# Shaping a nanobody against a bacterial GyrI-like protein

The starting design is a 126-residue nanobody that meets its target, a bacterial GyrI-like small molecule binding domain-containing protein, with all three CDR loops and a little framework. All structures and outcomes here are computational predictions, and none has been measured in an experiment.

Target sequence: MKIYEPDDSLKTLYTSTKRKPFFVTVPRMNCIAFKGAGHPFQLACKTLFTLSYELKFGIARKTLDTDYAVSPMEVSWYLDKSTPQIAFSWTMMIVQPPFITAEHVRRAKMIAAEKGKRIDESRAEFSVIEGGRCVQAFHRGDYNRMNETLGTMIAFAQAHGLRHERYTHDVYLNDSRKTRTENLKTIMRLGVTGDCNRQTGGFCPREHEFA

Starting nanobody: QVQLQESGGGLVQPGGSLRLSCAASGFTFSVSTMYWVRQAPEKGLEWVSTIIGYLNETYYKDSVKGRFTVSRDNAKNTLYLQMNSLKPEDAAQYYCAKAKFYQGFGIVGDPNFIYRGQGTQVTVSS

In silico complex, binder last:
Amino acid sequence: MKIYEPDDSLKTLYTSTKRKPFFVTVPRMNCIAFKGAGHPFQLACKTLFTLSYELKFGIARKTLDTDYAVSPMEVSWYLDKSTPQIAFSWTMMIVQPPFITAEHVRRAKMIAAEKGKRIDESRAEFSVIEGGRCVQAFHRGDYNRMNETLGTMIAFAQAHGLRHERYTHDVYLNDSRKTRTENLKTIMRLGVTGDCNRQTGGFCPREHEFA
Amino acid sequence: QVQLQESGGGLVQPGGSLRLSCAASGFTFSVSTMYWVRQAPEKGLEWVSTIIGYLNETYYKDSVKGRFTVSRDNAKNTLYLQMNSLKPEDAAQYYCAKAKFYQGFGIVGDPNFIYRGQGTQVTVSS
Repeated sequence: MKIYEPDDSLKTLYTSTKRKPFFVTVPRMNCIAFKGAGHPFQLACKTLFTLSYELKFGIARKTLDTDYAVSPMEVSWYLDKSTPQIAFSWTMMIVQPPFITAEHVRRAKMIAAEKGKRIDESRAEFSVIEGGRCVQAFHRGDYNRMNETLGTMIAFAQAHGLRHERYTHDVYLNDSRKTRTENLKTIMRLGVTGDCNRQTGGFCPREHEFA
Repeated sequence: QVQLQESGGGLVQPGGSLRLSCAASGFTFSVSTMYWVRQAPEKGLEWVSTIIGYLNETYYKDSVKGRFTVSRDNAKNTLYLQMNSLKPEDAAQYYCAKAKFYQGFGIVGDPNFIYRGQGTQVTVSS
């Protein structure tokens, strides 16, 4: 049984405990994704993990003679002006090994449906994280204090003359249902583009991306 | 602990102006998205305005655009709402608010998921 291990560069993206912001490059990665708005997240989380384990056991181990560790849950949080003012938009994701294809995901969804799992596999899709340059920081503890970590990441981007994306990205390294608040571990990433040092004017505002 | 205290309400005539203030503590104000919401008698909680943390981008309910201005003073941990050209339908208890959970730059208007203060009453005499 071959064991797939991600490259060392991916290990920093998922294991770093460095609290001070630093730059990383996120590679293009396959994932399964579940888009939503508002609360709750439980159906999305259950759906993606159920499918991830079906991909591991029913596809990779059974038909590809390959094993791997299922990746943690990640969430991108969007400012969504089209959503009623009572909701926020998000995409929940679980990164898959590069050998997992859209066809494998379709098959895993069929198998889960045949097993009668209480999930919503129709809303989970194969997708690709395009990646890019990000500011990364580790956050230990209460999710309600993550705005403080985000502030340091924004200040870091600004100090380097970079614009940041209008969405944020979190990697949840442990299960909040089973983990004391002070022991929660989250890797935060904020995509950056452009070079604010090349802009005229003293302020580098967050702007809409080019078409 | 999140603490929010609104002030500046009062009685005004139609077309008048008021400036509401919100003193905030117990969290890092400068990076937090803040909201103004209001509640009229026999109505649910209604979103009025949002100011996004570090971005200082502002958003308004359509019925108050051009009349209301949200702003913040990060040095004083104070949120403001300048209300001009007040109408009888603006009469309500006004609250400043903060989301109970982190959602990046996202906007939360669901009253079950915000902290708010005791409010300040705005009355517009007809």

Numbering runs sequentially along each chain, without an antibody scheme. Target residues are always marked as such; the rest are the binder's.

In CDR3, F105 lies in a site formed by target L150, I154, H164 and R166 to T168. Y102 hydrogen-bonds to target T168, and Q103 rests against target W77 and F88. In CDR2, Y54 touches a target helix and E57 forms a salt bridge with target R166. CDR1 meets target N147 and E148.

Each step makes its changes on the incumbent, the best design so far, and is compared with it.

## The loops along the target's helix and strands

Problem 1. What does V31→T/F105→I, in CDR1 and CDR3, do?

Solution. Predicted affinity decreases sharply. In the incumbent, V31 touches target N147 and F105 spans six target residues. The variant cannot be placed reliably, so its contacts offer no explanation, though losing the broad ring is a plausible cost.

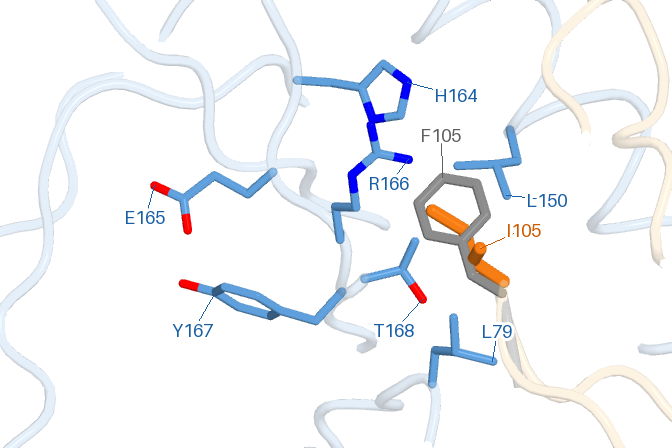
F105→I near target L150, H164, R166 and T168, with the old side chain gray, the new one orange and target residues blue. The close-ups each come from a single predicted structure, whose polar contacts are dashed; the text goes by what most predictions agree on, which may be fewer bonds.

Problem 2. How does Y102→F/Q103→K fare in CDR3?

Solution. It is predicted to be tolerated, ranking about level, and the incumbent stays. The pose shifts, and F102, lacking a hydroxyl, gives up the hydrogen bond to target T168. K103 takes over that bond and pairs with target D170, which may compensate.

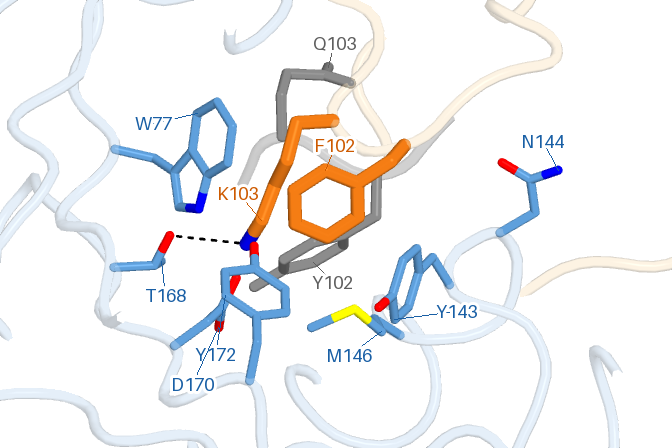
Y102→F/Q103→K among target W77, Y143, M146, T168 and D170.

Problem 3. What follows from L55→T/E57→D in CDR2?

Solution. The design ranks lower. T55 reaches target I154 in a shifted pose, but D57 loses the salt bridge to target R166. Aspartate keeps the charge with one carbon less, perhaps too short here.

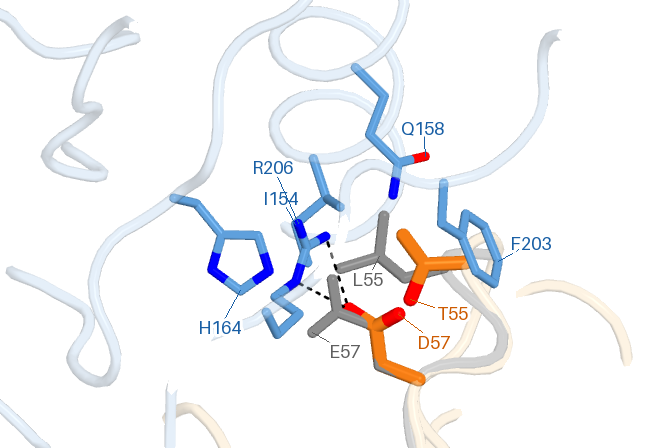
L55→T/E57→D near target I154 and H164, with the old binder laid onto the new pose.

Problem 4. How does the complex respond to Y59→D/F105→L?

Solution. The changes are predicted to destabilize it. In CDR2, D59 trades packing against target L79 and K81 for salt bridges to target K81 and R166, while E57 loses its own. L105 covers less of the phenylalanine's site as the binder shifts. The new charge pairs apparently cannot replace two rings.

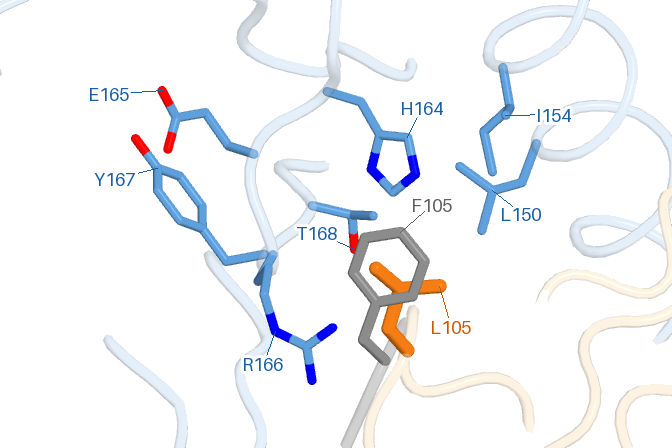
F105→L beside target L150, I154, R166 and T168.

Problem 5. What happens with Q103→G/F113→N in CDR3?

Solution. Predicted affinity decreases. Without a side chain, G103 only grazes target W77 and leaves target F88, while N113 lets go of target H39. The pose moves, and lost packing or a looser loop could be responsible.

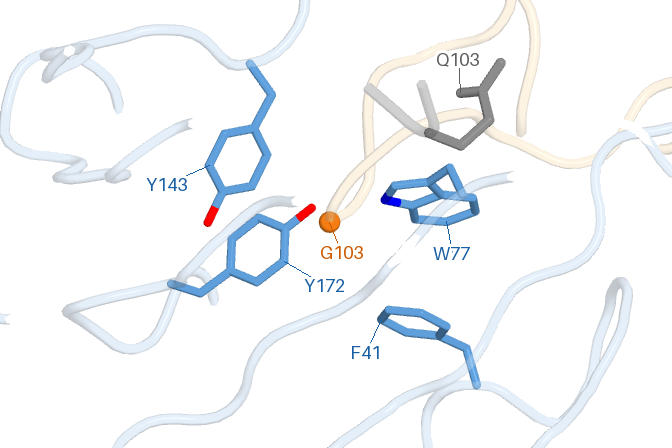
Q103→G near target F41, W77 and Y143, with the old binder laid onto the new pose.

Problem 6. Where does L55→W/Y102→V rank?

Solution. It ranks lower. W55 gains contact with target R166 in an altered pose, but V102 keeps neither the tyrosine's packing on target M146 and N147 nor its hydrogen bond. Valine probably lacks the reach.

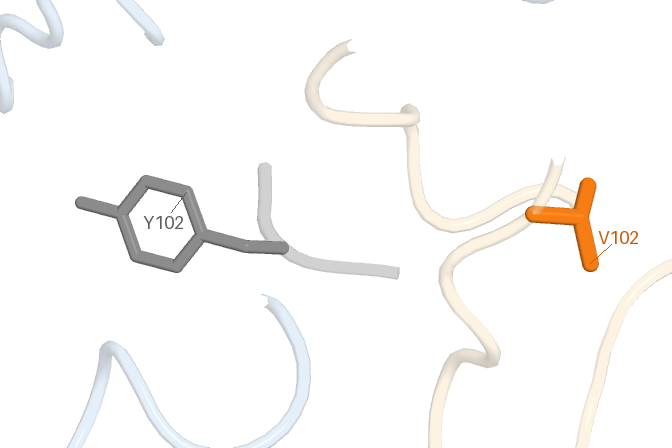
Y102→V, with the old binder laid onto the new pose and no target residue close enough to draw.

## CDR2 and the neighbouring aromatics

Problem 7. What is the effect of Y54→F/F105→W?

Solution. It is predicted to stabilize the complex, and this design becomes the incumbent. The binder repositions: F54 occupies much of the former F105 site, against target L150, H164, R166 and T168, and also meets target F88. W105 moves to target G38 and W77. Shedding the hydroxyl may make ring 54 easier to bury, while tryptophan's bulk may encourage the move; neither change is tested alone.

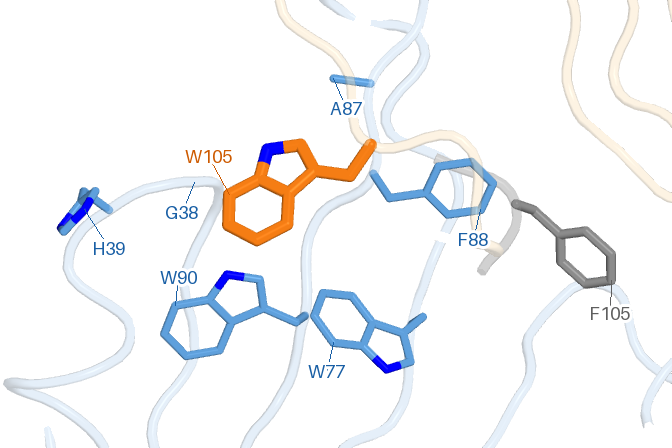
F105→W near target G38, W77 and F88, with the old binder laid onto the new pose.

Problem 8. What comes of Y35→H/F54→Q?

Solution. The pair is predicted to be highly damaging. In CDR1, H35 loses only a glancing contact with target Q85 and I86. Q54 leaves the ring's site to hydrogen-bond with the backbone of target N147, and W105 moves over to target H164 and R166. This suggests that the incumbent's pose depends on a hydrophobic ring at 54.

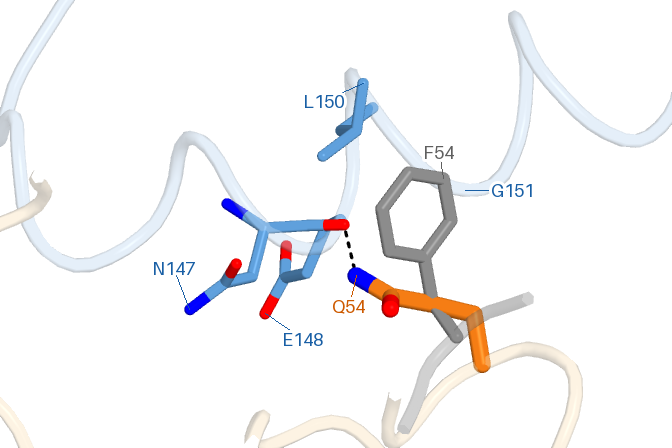
F54→Q near target N147, L150 and G151, with the old binder laid onto the new pose.

Problem 9. How does T50→N/Y59→L fare in CDR2?

Solution. It ranks lower. Both positions lose target I86, and L59 also loses target L79, keeping only target K81. A new salt bridge from E57 to that lysine seems insufficient to offset the uncovered hydrophobic surface.

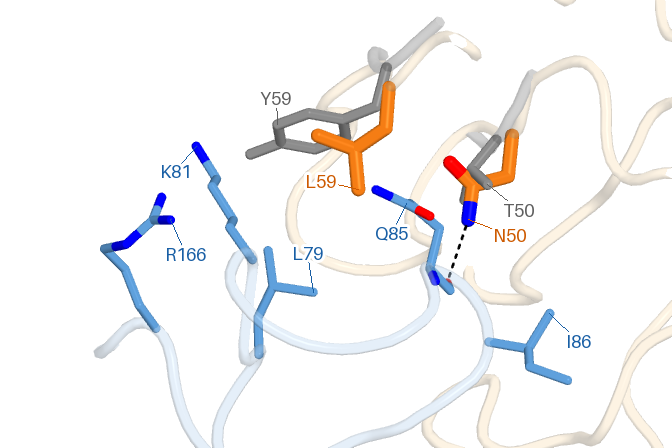
T50→N/Y59→L beside target L79, K81, Q85 and I86.

## CDR1 and the surface around target W77

Problem 10. What does T28→V/W105→F do?

Solution. Predicted affinity increases, and both changes pass into the new incumbent. In CDR1, V28 touches target N147 and E148 just as threonine does. F105 stays by target G38 and W77 and adds target H39 and F41, while F101 gains target Y143 and Y102 packs against target T168. The smaller ring may fit this aromatic patch more closely, although V28 could contribute.

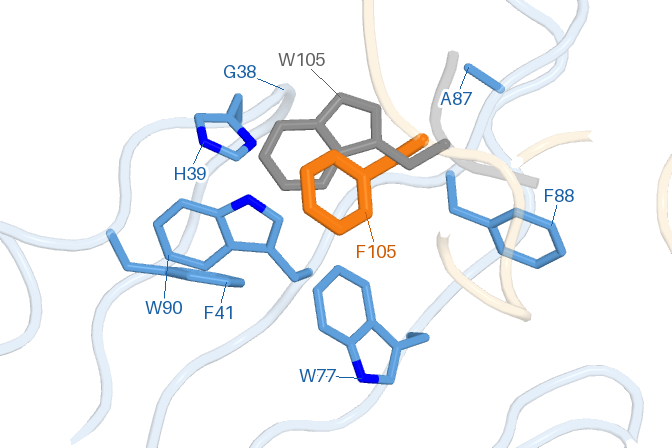
W105→F among target G38, H39, F41 and W77.

Problem 11. Where does V31→A/Q103→F rank?

Solution. It ranks far lower. A31 scarcely reaches target N147 and G151, where valine sits snugly. F103 still touches target W77 and T168, but loses target F88 and cannot make glutamine's hydrogen bond to the threonine. Either change could account for the drop.

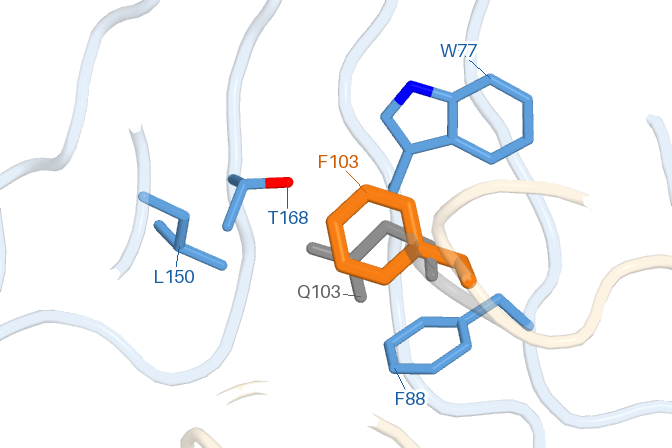
Q103→F beside target W77, F88, L150 and T168.

Problem 12. What happens with V31→T/Y102→R?

Solution. It is predicted to destabilize the complex greatly. The incumbent's Y102 nestles against target M146, L150 and M188 and hydrogen-bonds to target T168 and D170. R102 touches only target W77, suggesting that a flexible, charged chain suits the tyrosine's site poorly. T31 also loses target G151.

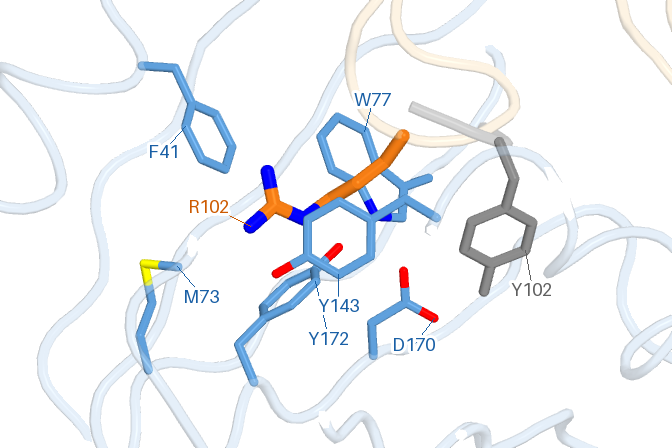
Y102→R near target W77, Y143 and D170, with the old binder laid onto the new pose.

## Polar contacts and packing across CDR2 and CDR3

Problem 13. What follows from E57→D/Y115→L?

Solution. Predicted affinity decreases steeply. D57 keeps the salt bridge to target R166 and adds target L79. In CDR3, L115 loses a faint contact with target N144, and framework W47 loses target I86. These modest differences do not explain so large a fall.

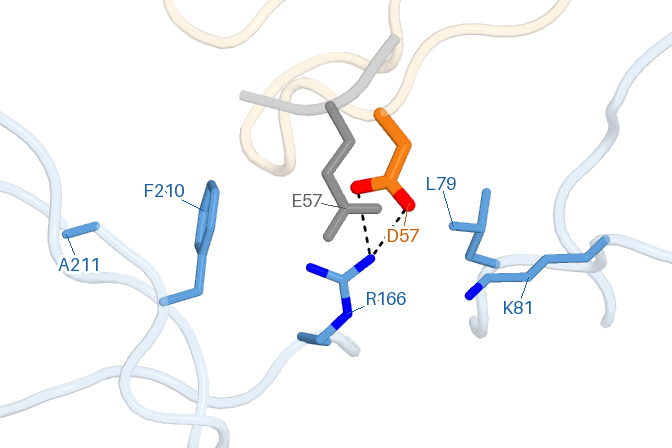
E57→D near target L79, K81 and R166.

Problem 14. How does F101→N/Q103→F affect the design?

Solution. It is predicted to be damaging. N101 gives up the ring's packing against target W77 and Y143, F103 again lacks the hydrogen bond to target T168, and neighbouring Y102 loses some packing. Step 11 shares Q103→F, but neither step isolates it.

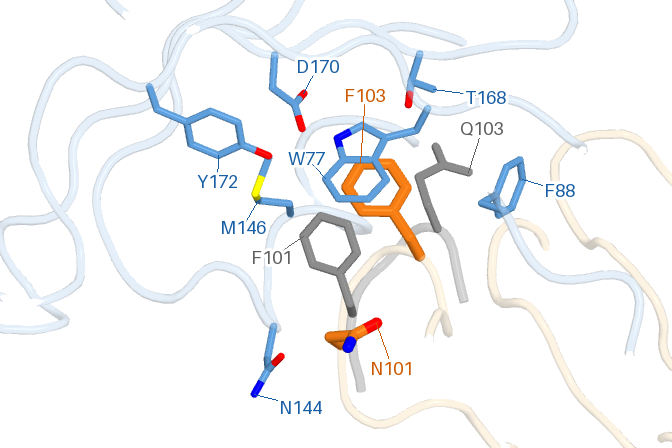
F101→N/Q103→F among target W77, F88, N144 and T168.

Problem 15. What comes of Y59→V/V108→T?

Solution. The design ranks lower. Like leucine in step 9, V59 keeps target K81 but loses target L79 and I86. CDR3 position 108 merely brushes target Q85 either way, so the missing tyrosine is the likelier cause.

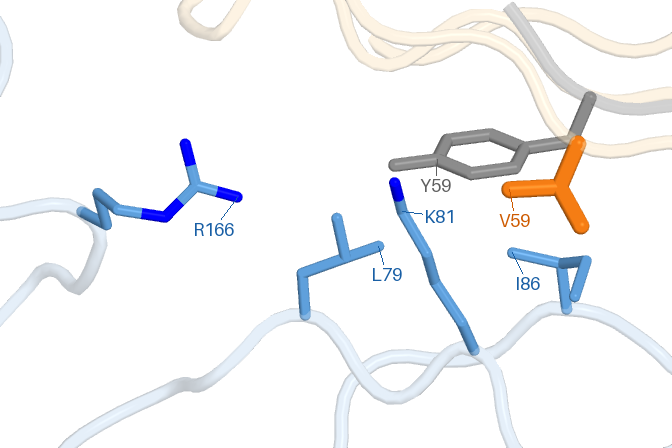
Y59→V beside target L79, K81 and I86.

Problem 16. How does the complex respond to I52→R/F105→R?

Solution. The changes are predicted to destabilize it severely. In the incumbent, CDR2's I52 lies against target L79 and F88, and F105 sits in the aromatic patch. No reliable pose emerges for the variant, so the cost of charges on these largely nonpolar surfaces remains an inference.

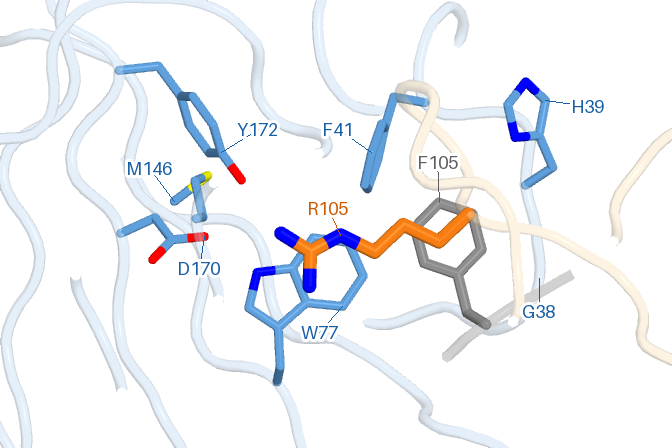
F105→R near target H39, F41 and W77, with the variant laid onto the incumbent's pose.

Problem 17. What is the effect of E57→Q/Y102→E?

Solution. Predicted affinity decreases greatly. Neutral Q57 loses the salt bridge to target R166, and in a shifted pose E102 exchanges the tyrosine's whole network for a hydrogen bond to target N147. A carboxylate is probably ill suited to a site lined by methionines and acidic target D170.

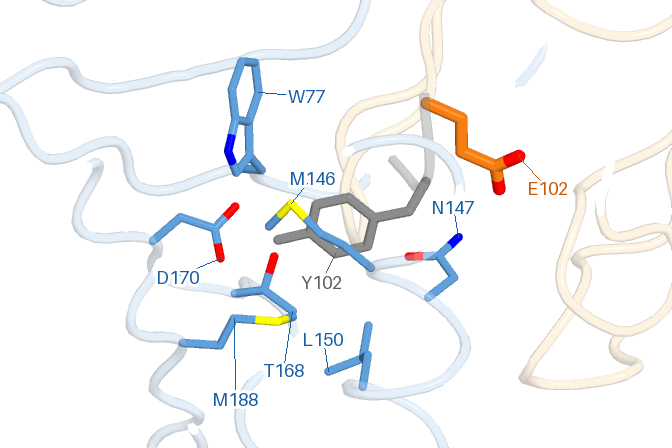
Y102→E among target M146, N147, T168, D170 and M188.

## The whole interface

The best design is the incumbent from step 10, which ranks far higher than the start. It carries T28→V/Y54→F; position 105 is phenylalanine again, but sits on a different patch.

Final nanobody: QVQLQESGGGLVQPGGSLRLSCAASGFVFSVSTMYWVRQAPEKGLEWVSTIIGFLNETYYKDSVKGRFTVSRDNAKNTLYLQMNSLKPEDAAQYYCAKAKFYQGFGIVGDPNFIYRGQGTQVTVSS

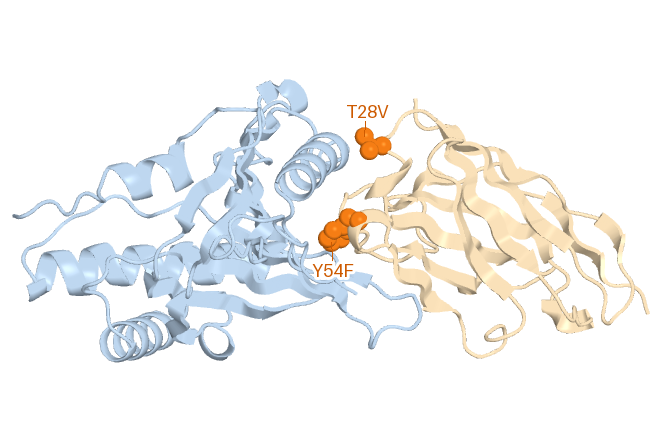
The final complex, with the target pale blue, the binder pale orange and the side chains changed by T28→V/Y54→F as orange spheres.

Because the changes come in pairs, preferences at single positions are inferred. The predictions favor three aromatic anchors: F54 against target F88, L150 and I154; Y102 against target M146 and M188, hydrogen-bonding to target T168 and D170; and F105 against target H39, F41 and W77.

Around these, they favor rings at 59 and 101, compact hydrophobic side chains at 31 and 52, glutamate at 57 facing target R166, and a side chain at 103 that both packs and hydrogen-bonds. Valine suits 28, though its own contribution is unknown. The predictions argue against shrinking the supporting side chains, or replacing the anchors with small, charged or strongly polar ones, even when a salt bridge is gained elsewhere.